A nanobody against a DUF5659 domain-containing protein

The target was a DUF5659 domain-containing protein from the Microgenomates group, possibly a single domain of it: MEDQDKNYKTSDFCLAAYLLAKNVPLTGTDREGGNRVTFLYQSSDELSLLISEYFQMQAVIEPMAFFAAQKRLKQIIYQK

The starting binder was a 125-residue nanobody: QVQLVESGGGLVQTGGSLRLSCAASGRTFLVMVIGWFRQAPGKEREFVSSIEWYEGNTFYANSVKGRFTISRDNAKNTVYLQMNSLKAEDTAVYYCAAARRLYTTYTEPSDYDYWGQGTQVTVSS

The two are predicted to dock like this:
């Protein structure tokens, strides 16, 4: 029984760019009030591991992929 | 495997304060959230408070807002619950719990994968 289906959310741009560069797809965004974007992801053990590696300074990522992910997220934040 | 040990419970008069501690050990990189629950005799466990391990976001049950504060000490792998303005209805066994997945809410016991053995808090008038 899996499920769950609960989403993780974060407004941390750097973390979101890291996850995108690791090919973790966004499941959505939320912009209540228009002040900041919250990025949504499907919860999973794999997501938790990536987040743990990120905050423990053990993440490994290809530099151009990370740069491209940042550009992609800025497009999402400022899309018209 | 994550082990959680609560401490800091005891007997206190109404209006008093206690600070509970939840020390995590083992594979603590699995911990994404620490939550506190409490259980009075004859009742189900009820959510008290939670904190996201890395990002630090906190949440509180309405019955404790303004009186309880949850915090984390990264160097000690320990979460604290500062309980002020205690009332008789706060009497319960308090449990800490750890979730290995991140969600939008953490109010259900089924959201948590690891549990401590509990610490008694008794508030007398």
């Amino acid at each position: 029984m899996e499920d769950q289906d609960k989403n993780y959310k974060t407004s941390d741009f750097c973390l979101a760019a890291y996850l995108l560069a690791k090919n973790v797809p966004l499941t959505g965004t939320d912009r209540e009030g228009g002040n900041r974007v919250t990025f949504l992801y499907q919860s999973s053990d794999e997501l938790s591991l990536l987040i743990s590696e990120y905050f423990q300074m053990q993440a490994v990522i290809e530099p151009m992929a990370f740069f491209a992910a940042q550009k992609r997220l800025k497009q999402i934040i400022y899309q018209k | 495997q994550v082990q959680l040990v609560e401490s800091g419970g005891g007997l206190v008069q109404t209006g008093g304060s206690l600070r509970l501690s939840c020390a995590a050990s083992g594979r603590t990189f699995l911990v994404m959230v620490i939550g506190w629950f409490r259980q009075a005799p004859g009742k189900e466990r009820e959510f008290v408070s939670s904190i996201e391990w890395y990002e630090g976001n906190t949440f509180y049950a309405n019955s404790v807002k303004g009186r309880f504060t949850i915090s984390r000490d990264n160097a000690k792998n320990t979460v604290y619950l500062q309980m002020n303005s205690l009332k008789a209805e706060d009497t319960a066994v308090y449990y800490c719990a750890a979730a290995r997945r991140l969600y939008t809410t953490y109010t259900e016991p089924s959201d948590y994968d690891y549990w401590g053995q509990g610490t008694q808090v008794t508030v007398s008038s």

We'll number residues sequentially along each chain, without an antibody numbering scheme. Every structure and binding outcome here came from computation, not experiment.

The site combined strands, loops and a helix. On the helix, binder M32 in CDR1 rested against target S48, while binder Y54 in CDR2 lay against target S52 and F55 and hydrogen-bonded to S52 and Q56. Binder E55 also touched F55 and hydrogen-bonded to target Y8 and T10, near the like charge of target D12.

The binder's CDR3 supplied the rest. Its R100 and R101 formed salt bridges with target D45, L102 leaned on target Y8 and I51, Y103 met target K6 and S43, and T104 ran alongside target N7 and K9. Each round mutated the best design so far, which we'll call the template.

Round 1. As a variant of the starting template, T104L was a weaker predicted binder. The threonine had touched target N7 and K9 and shared a backbone hydrogen bond with N7. Leucine gave no reliable pose, perhaps because a hydrophobic side chain suited this polar edge poorly.

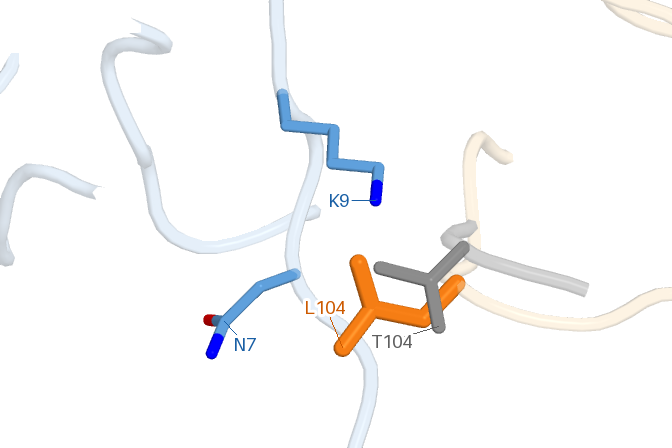
T104L beside target N7 and K9, with the old side chain in gray, the new one in orange and target residues in blue. Dashes in these pictures mark polar contacts in a single prediction; the description keeps to bonds found in a majority of the models.

Round 2. Computationally, the binder carrying R101L+T104R+D111H bound more favorably than the template, and replaced it. L101 gave up the salt bridge but lay against target S44 and D45. At 104, the backbone hydrogen bond moved from target N7 to D5. H111 grazed D5, where aspartate had made no lasting contact, and binder Y103 lost touch with target S43. Adding a positive charge and removing a negative one near D5 plausibly helped, though no single mutation could be credited.

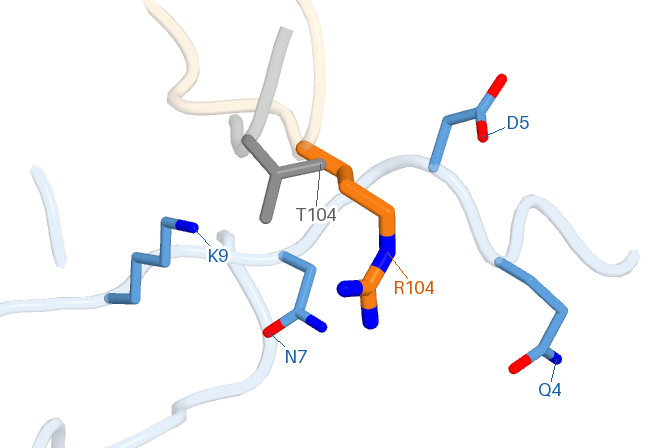
T104R with target Q4, D5, N7 and K9.

Round 3. In the Y106N variant, the binder's modelled hold was weaker. Neither residue at this CDR3 position steadily touched the target, yet binder R104 lost its backbone hydrogen bond to target D5. The tyrosine may have supported the loop's shape, and it stayed.

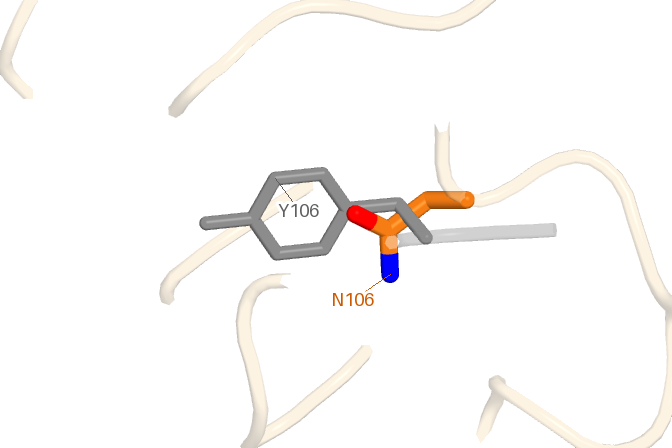
Y106N, with no target residue close enough to draw.

Round 4. According to the structural model, Y54L sharply decreased binding. Tyrosine had offered a flat ring to target S52 and F55, along with hydrogen bonds, and the leucine variant could not be placed with confidence. Hydrophobic character alone was apparently insufficient.

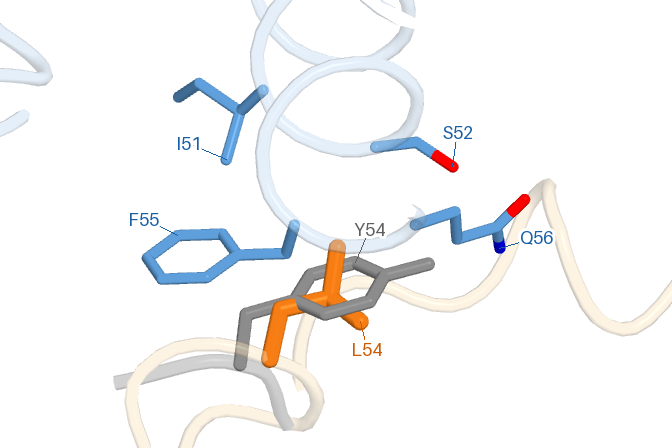
Y54L with target I51, S52, F55 and Q56.

Round 5. With Y54V, predicted binding went down steeply. Again no dependable pose emerged. Short, branched valine presumably could not cover target S52 and F55 as the ring had, and the template kept Y54.

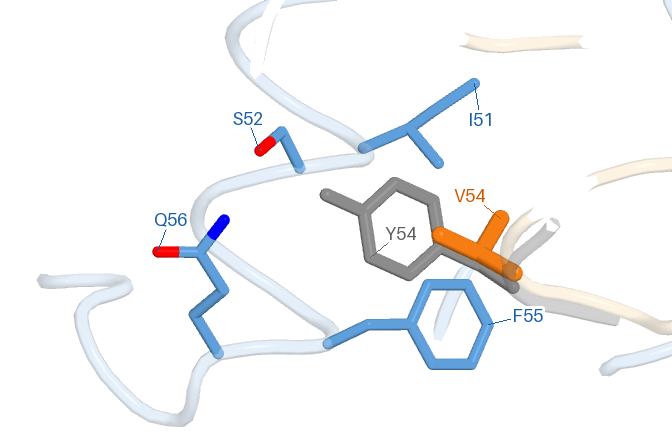
Y54V with target I51, S52, F55 and Q56.

Round 6. The M32L+L101K+Y103F variant was a weaker predicted binder than the template. M32 had touched target S48, L101 target S44 and D45, and Y103 target D5 and K6. Lysine might in principle have paired with D45, but with three changes and no trustworthy pose, the cause of the loss remained open.

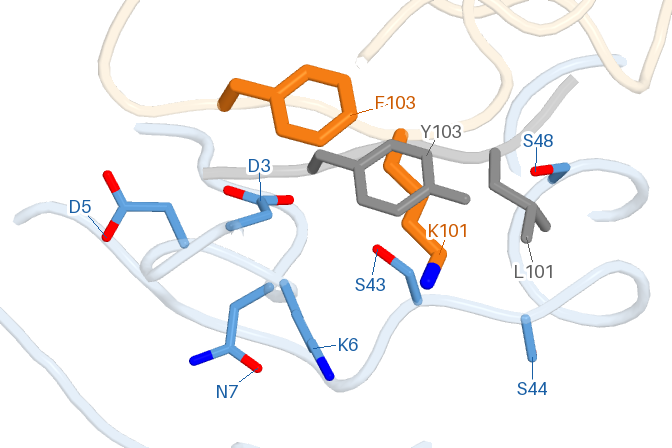
L101K+Y103F amid target residues including D5, K6, S43 and S44.

Round 7. Computationally, the binder carrying V31I compared favorably with the template and took its place. This CDR1 position made no steady contact before or after gaining a carbon, so its contacts did not explain the improvement.

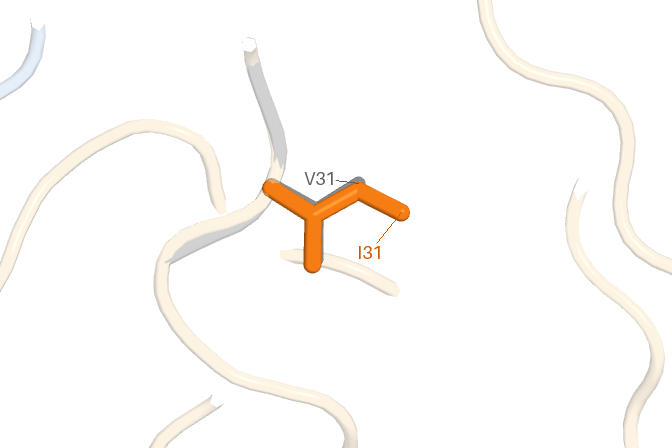
V31I, with no target residue near enough to show.

Round 8. In the Y54H+L102D+R104Q variant, the predicted hold was far weaker. In the template, Y54 lay on the target helix, L102 touched target Y8 and made backbone hydrogen bonds to N7 and S43, and R104 bonded to the backbone of target Q4 and D5. The variant had no reliable pose. Burying an aspartate beside Y8 could have been costly, but losing Y54 might have been enough.

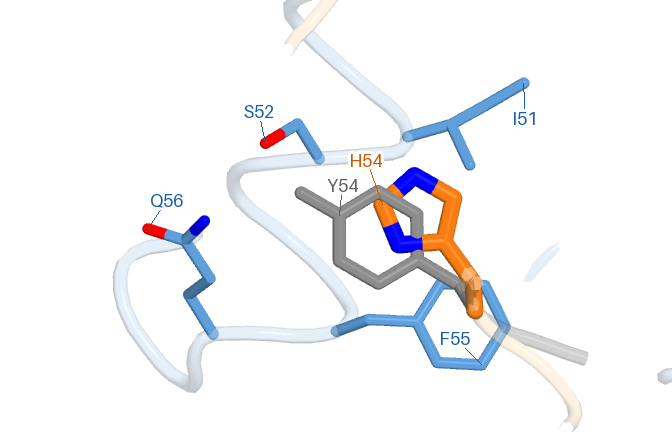
Y54H with target I51, S52, F55 and Q56.

Round 9. According to the model, Y54K+L101T+R104N greatly decreased binding. It replaced the ring on target F55, the leucine against target K6, S44 and D45, and the arginine reaching target Q4. No convincing arrangement remained, and the three effects could not be separated.

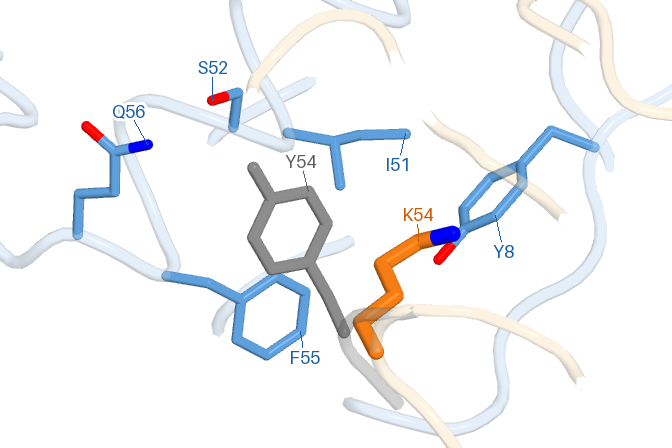
Y54K with target Y8, I51, S52, F55 and Q56.

Round 10. With L101Q+L102Y+R104S, computed binding fell a long way. Y54 was intact, yet the pose became uncertain, which suggested that CDR3 mattered in its own right. A bulky tyrosine may have crowded target Y8 and S43, although the other two mutations could equally have contributed.

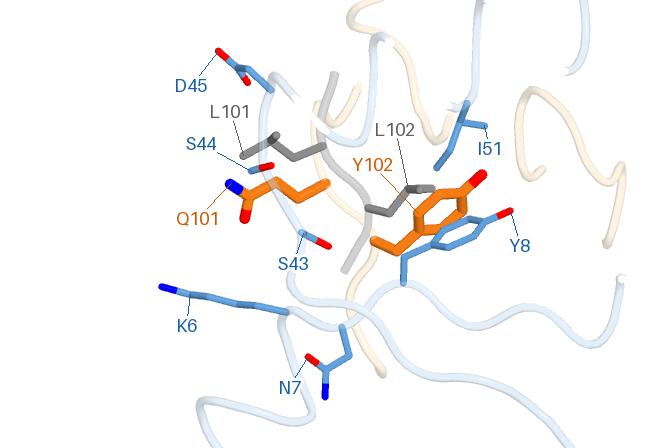
L101Q+L102Y amid target residues including Y8, S43, S44 and D45.

Round 11. As a variant of the template, Y103N was a much weaker predicted binder. Tyrosine had rested on target D5 and K6, whereas asparagine touched target N7 and K9 and hydrogen-bonded to the N7 backbone. The pose shifted, giving CDR1 new contacts but breaking the hydrogen bonds from binder Y54 to target S52 and from binder R100 to target S48. The ring probably helped keep the whole binder in register.

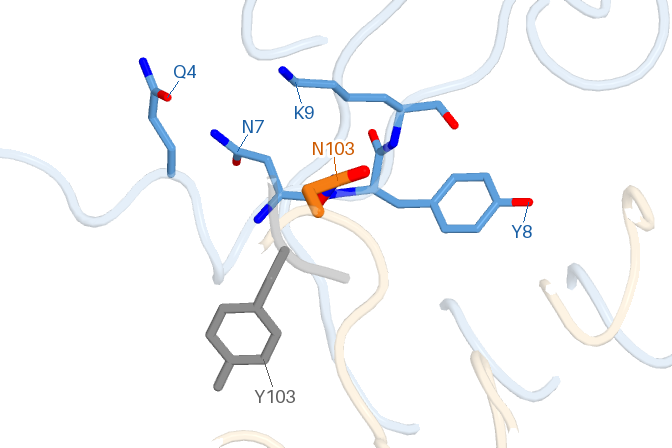
Y103N with target Q4, N7, Y8 and K9, the old binder overlaid on the new pose.

Round 12. Computationally, the binder carrying L30I+L102P+R104T bound comparably to the template, which was retained. Position 30 made no steady contact either way. Proline, lacking a backbone NH, lost the hydrogen bond to target N7 but still touched Y8 and bonded to S43. T104 kept the backbone pairing with target D5, suggesting that arginine was not indispensable there.

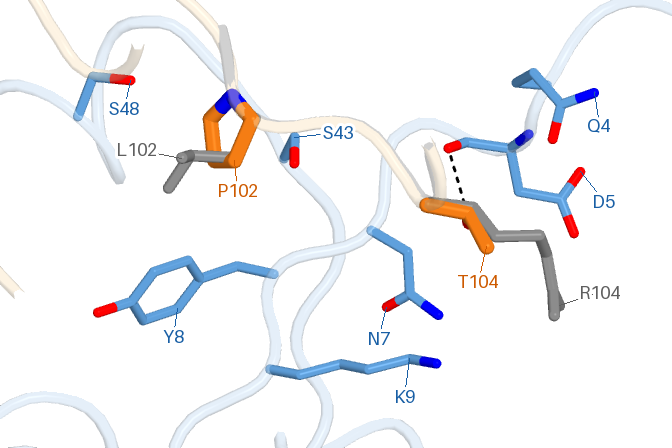
L102P+R104T amid target residues including D5, N7, Y8 and S43.

Round 13. In the F29Y+Y54R+L102I variant, the modelled hold was far weaker. Binder F29 had bonded through its backbone to target S52, Y54 had lain on S52 and F55, and L102 on target Y8. There was no dependable new pose to inspect. Earlier rounds made the loss of Y54 a likely cause, without clearing the other mutations.

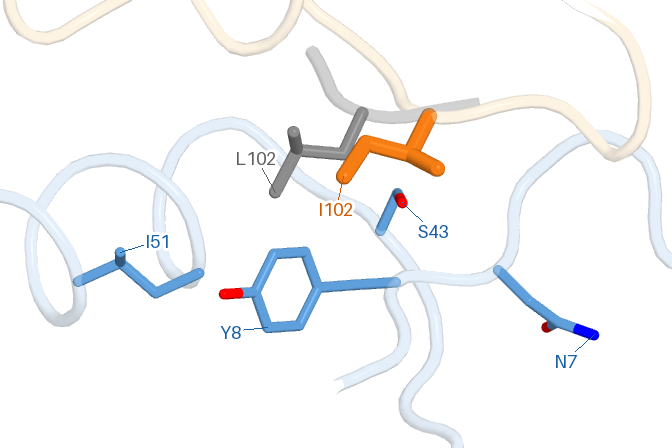
L102I with target N7, Y8, S43 and I51.

Round 14. According to the structural model, L101F decreased binding. Leucine had fitted against target K6, S44 and D45, while phenylalanine met K6 and S43 in a shifted pose. New contacts appeared, including binder M32 on target Y8, but binder Y54 lost its hydrogen bond to target S52 and binder E55 left target F55. The ring seemed too bulky for the original fit.

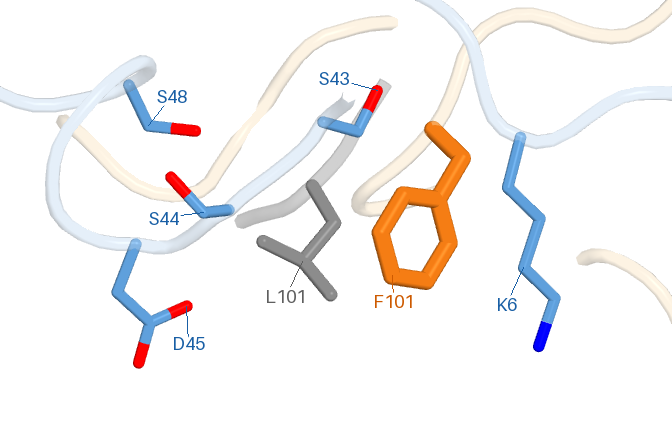
L101F with target K6, S43, S44, D45 and S48.

Round 15. With L102A, predicted binding went up, and this variant became the template. Alanine preserved leucine's contact with target Y8 and both backbone hydrogen bonds, to target N7 and S43. Meanwhile binder R100 gained close contact with target D45, and binder R104 with target D5 and N7. The smaller side chain may have let the loop settle closer.

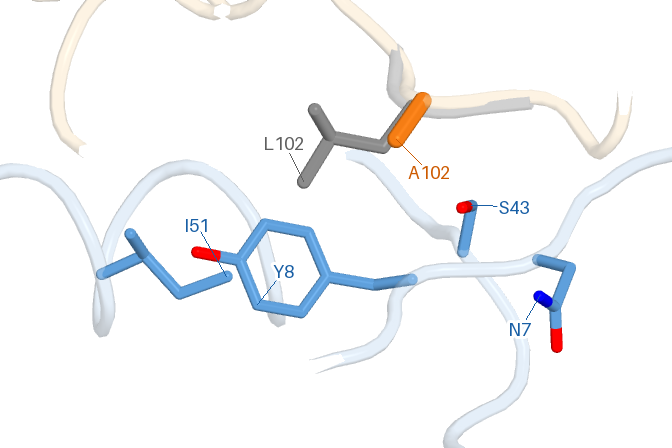
L102A with target N7, Y8, S43 and I51.

Round 16. The Y54V+Y103H+H111N variant was a far weaker predicted binder than the template. Y54 had covered target S52 and F55, Y103 had lain on target D5 and K6, and H111 had by now formed a hydrogen bond to D5. No credible pose emerged. Y54V had been very damaging alone, so this said little about its companions.

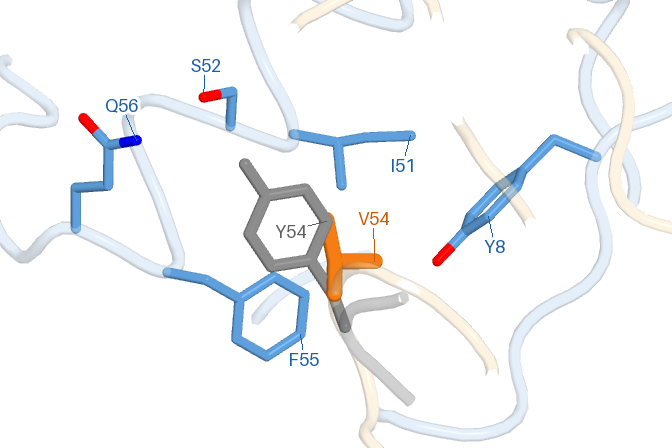
Y54V with target Y8, I51, S52, F55 and Q56.

The best design came from round 15 and carried V31I+R101L+L102A+T104R+D111H: QVQLVESGGGLVQTGGSLRLSCAASGRTFLIMVIGWFRQAPGKEREFVSSIEWYEGNTFYANSVKGRFTISRDNAKNTVYLQMNSLKAEDTAVYYCAAARLAYRTYTEPSHYDYWGQGTQVTVSS

It was predicted to bind far better than the starting nanobody, with moderate confidence in its interface.

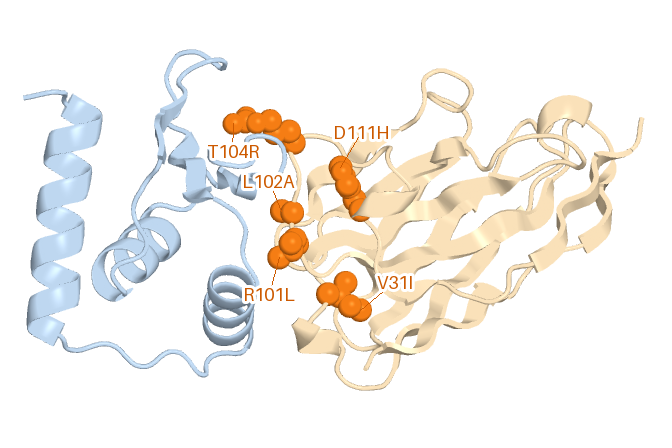
The final complex, with the target in pale blue, the binder in pale orange and side chains that differ from the start as orange spheres.

So what did this target want? The predictions favored two binder tyrosines, Y54 against target S52 and F55, and Y103 against target D5 and K6. Y54 made no hydrogen bond in the final model, suggesting that its ring mattered most. In CDR3 they also favored leucine at 101 over phenylalanine, and a small residue at 102 with its backbone bonded to target N7 and S43. Polar R104 and H111 suited the region around target D5, though they arrived together with L101. Binder M32, E55 and R100, the last paired with target D45, held their places without being tested individually.

Away from direct contact, the predictions preferred I31 and Y106 in the binder. They argued against aliphatic replacements at 54, asparagine at 103 or 106, and leucine at 104, and against winning new contacts at the price of displacing the pose.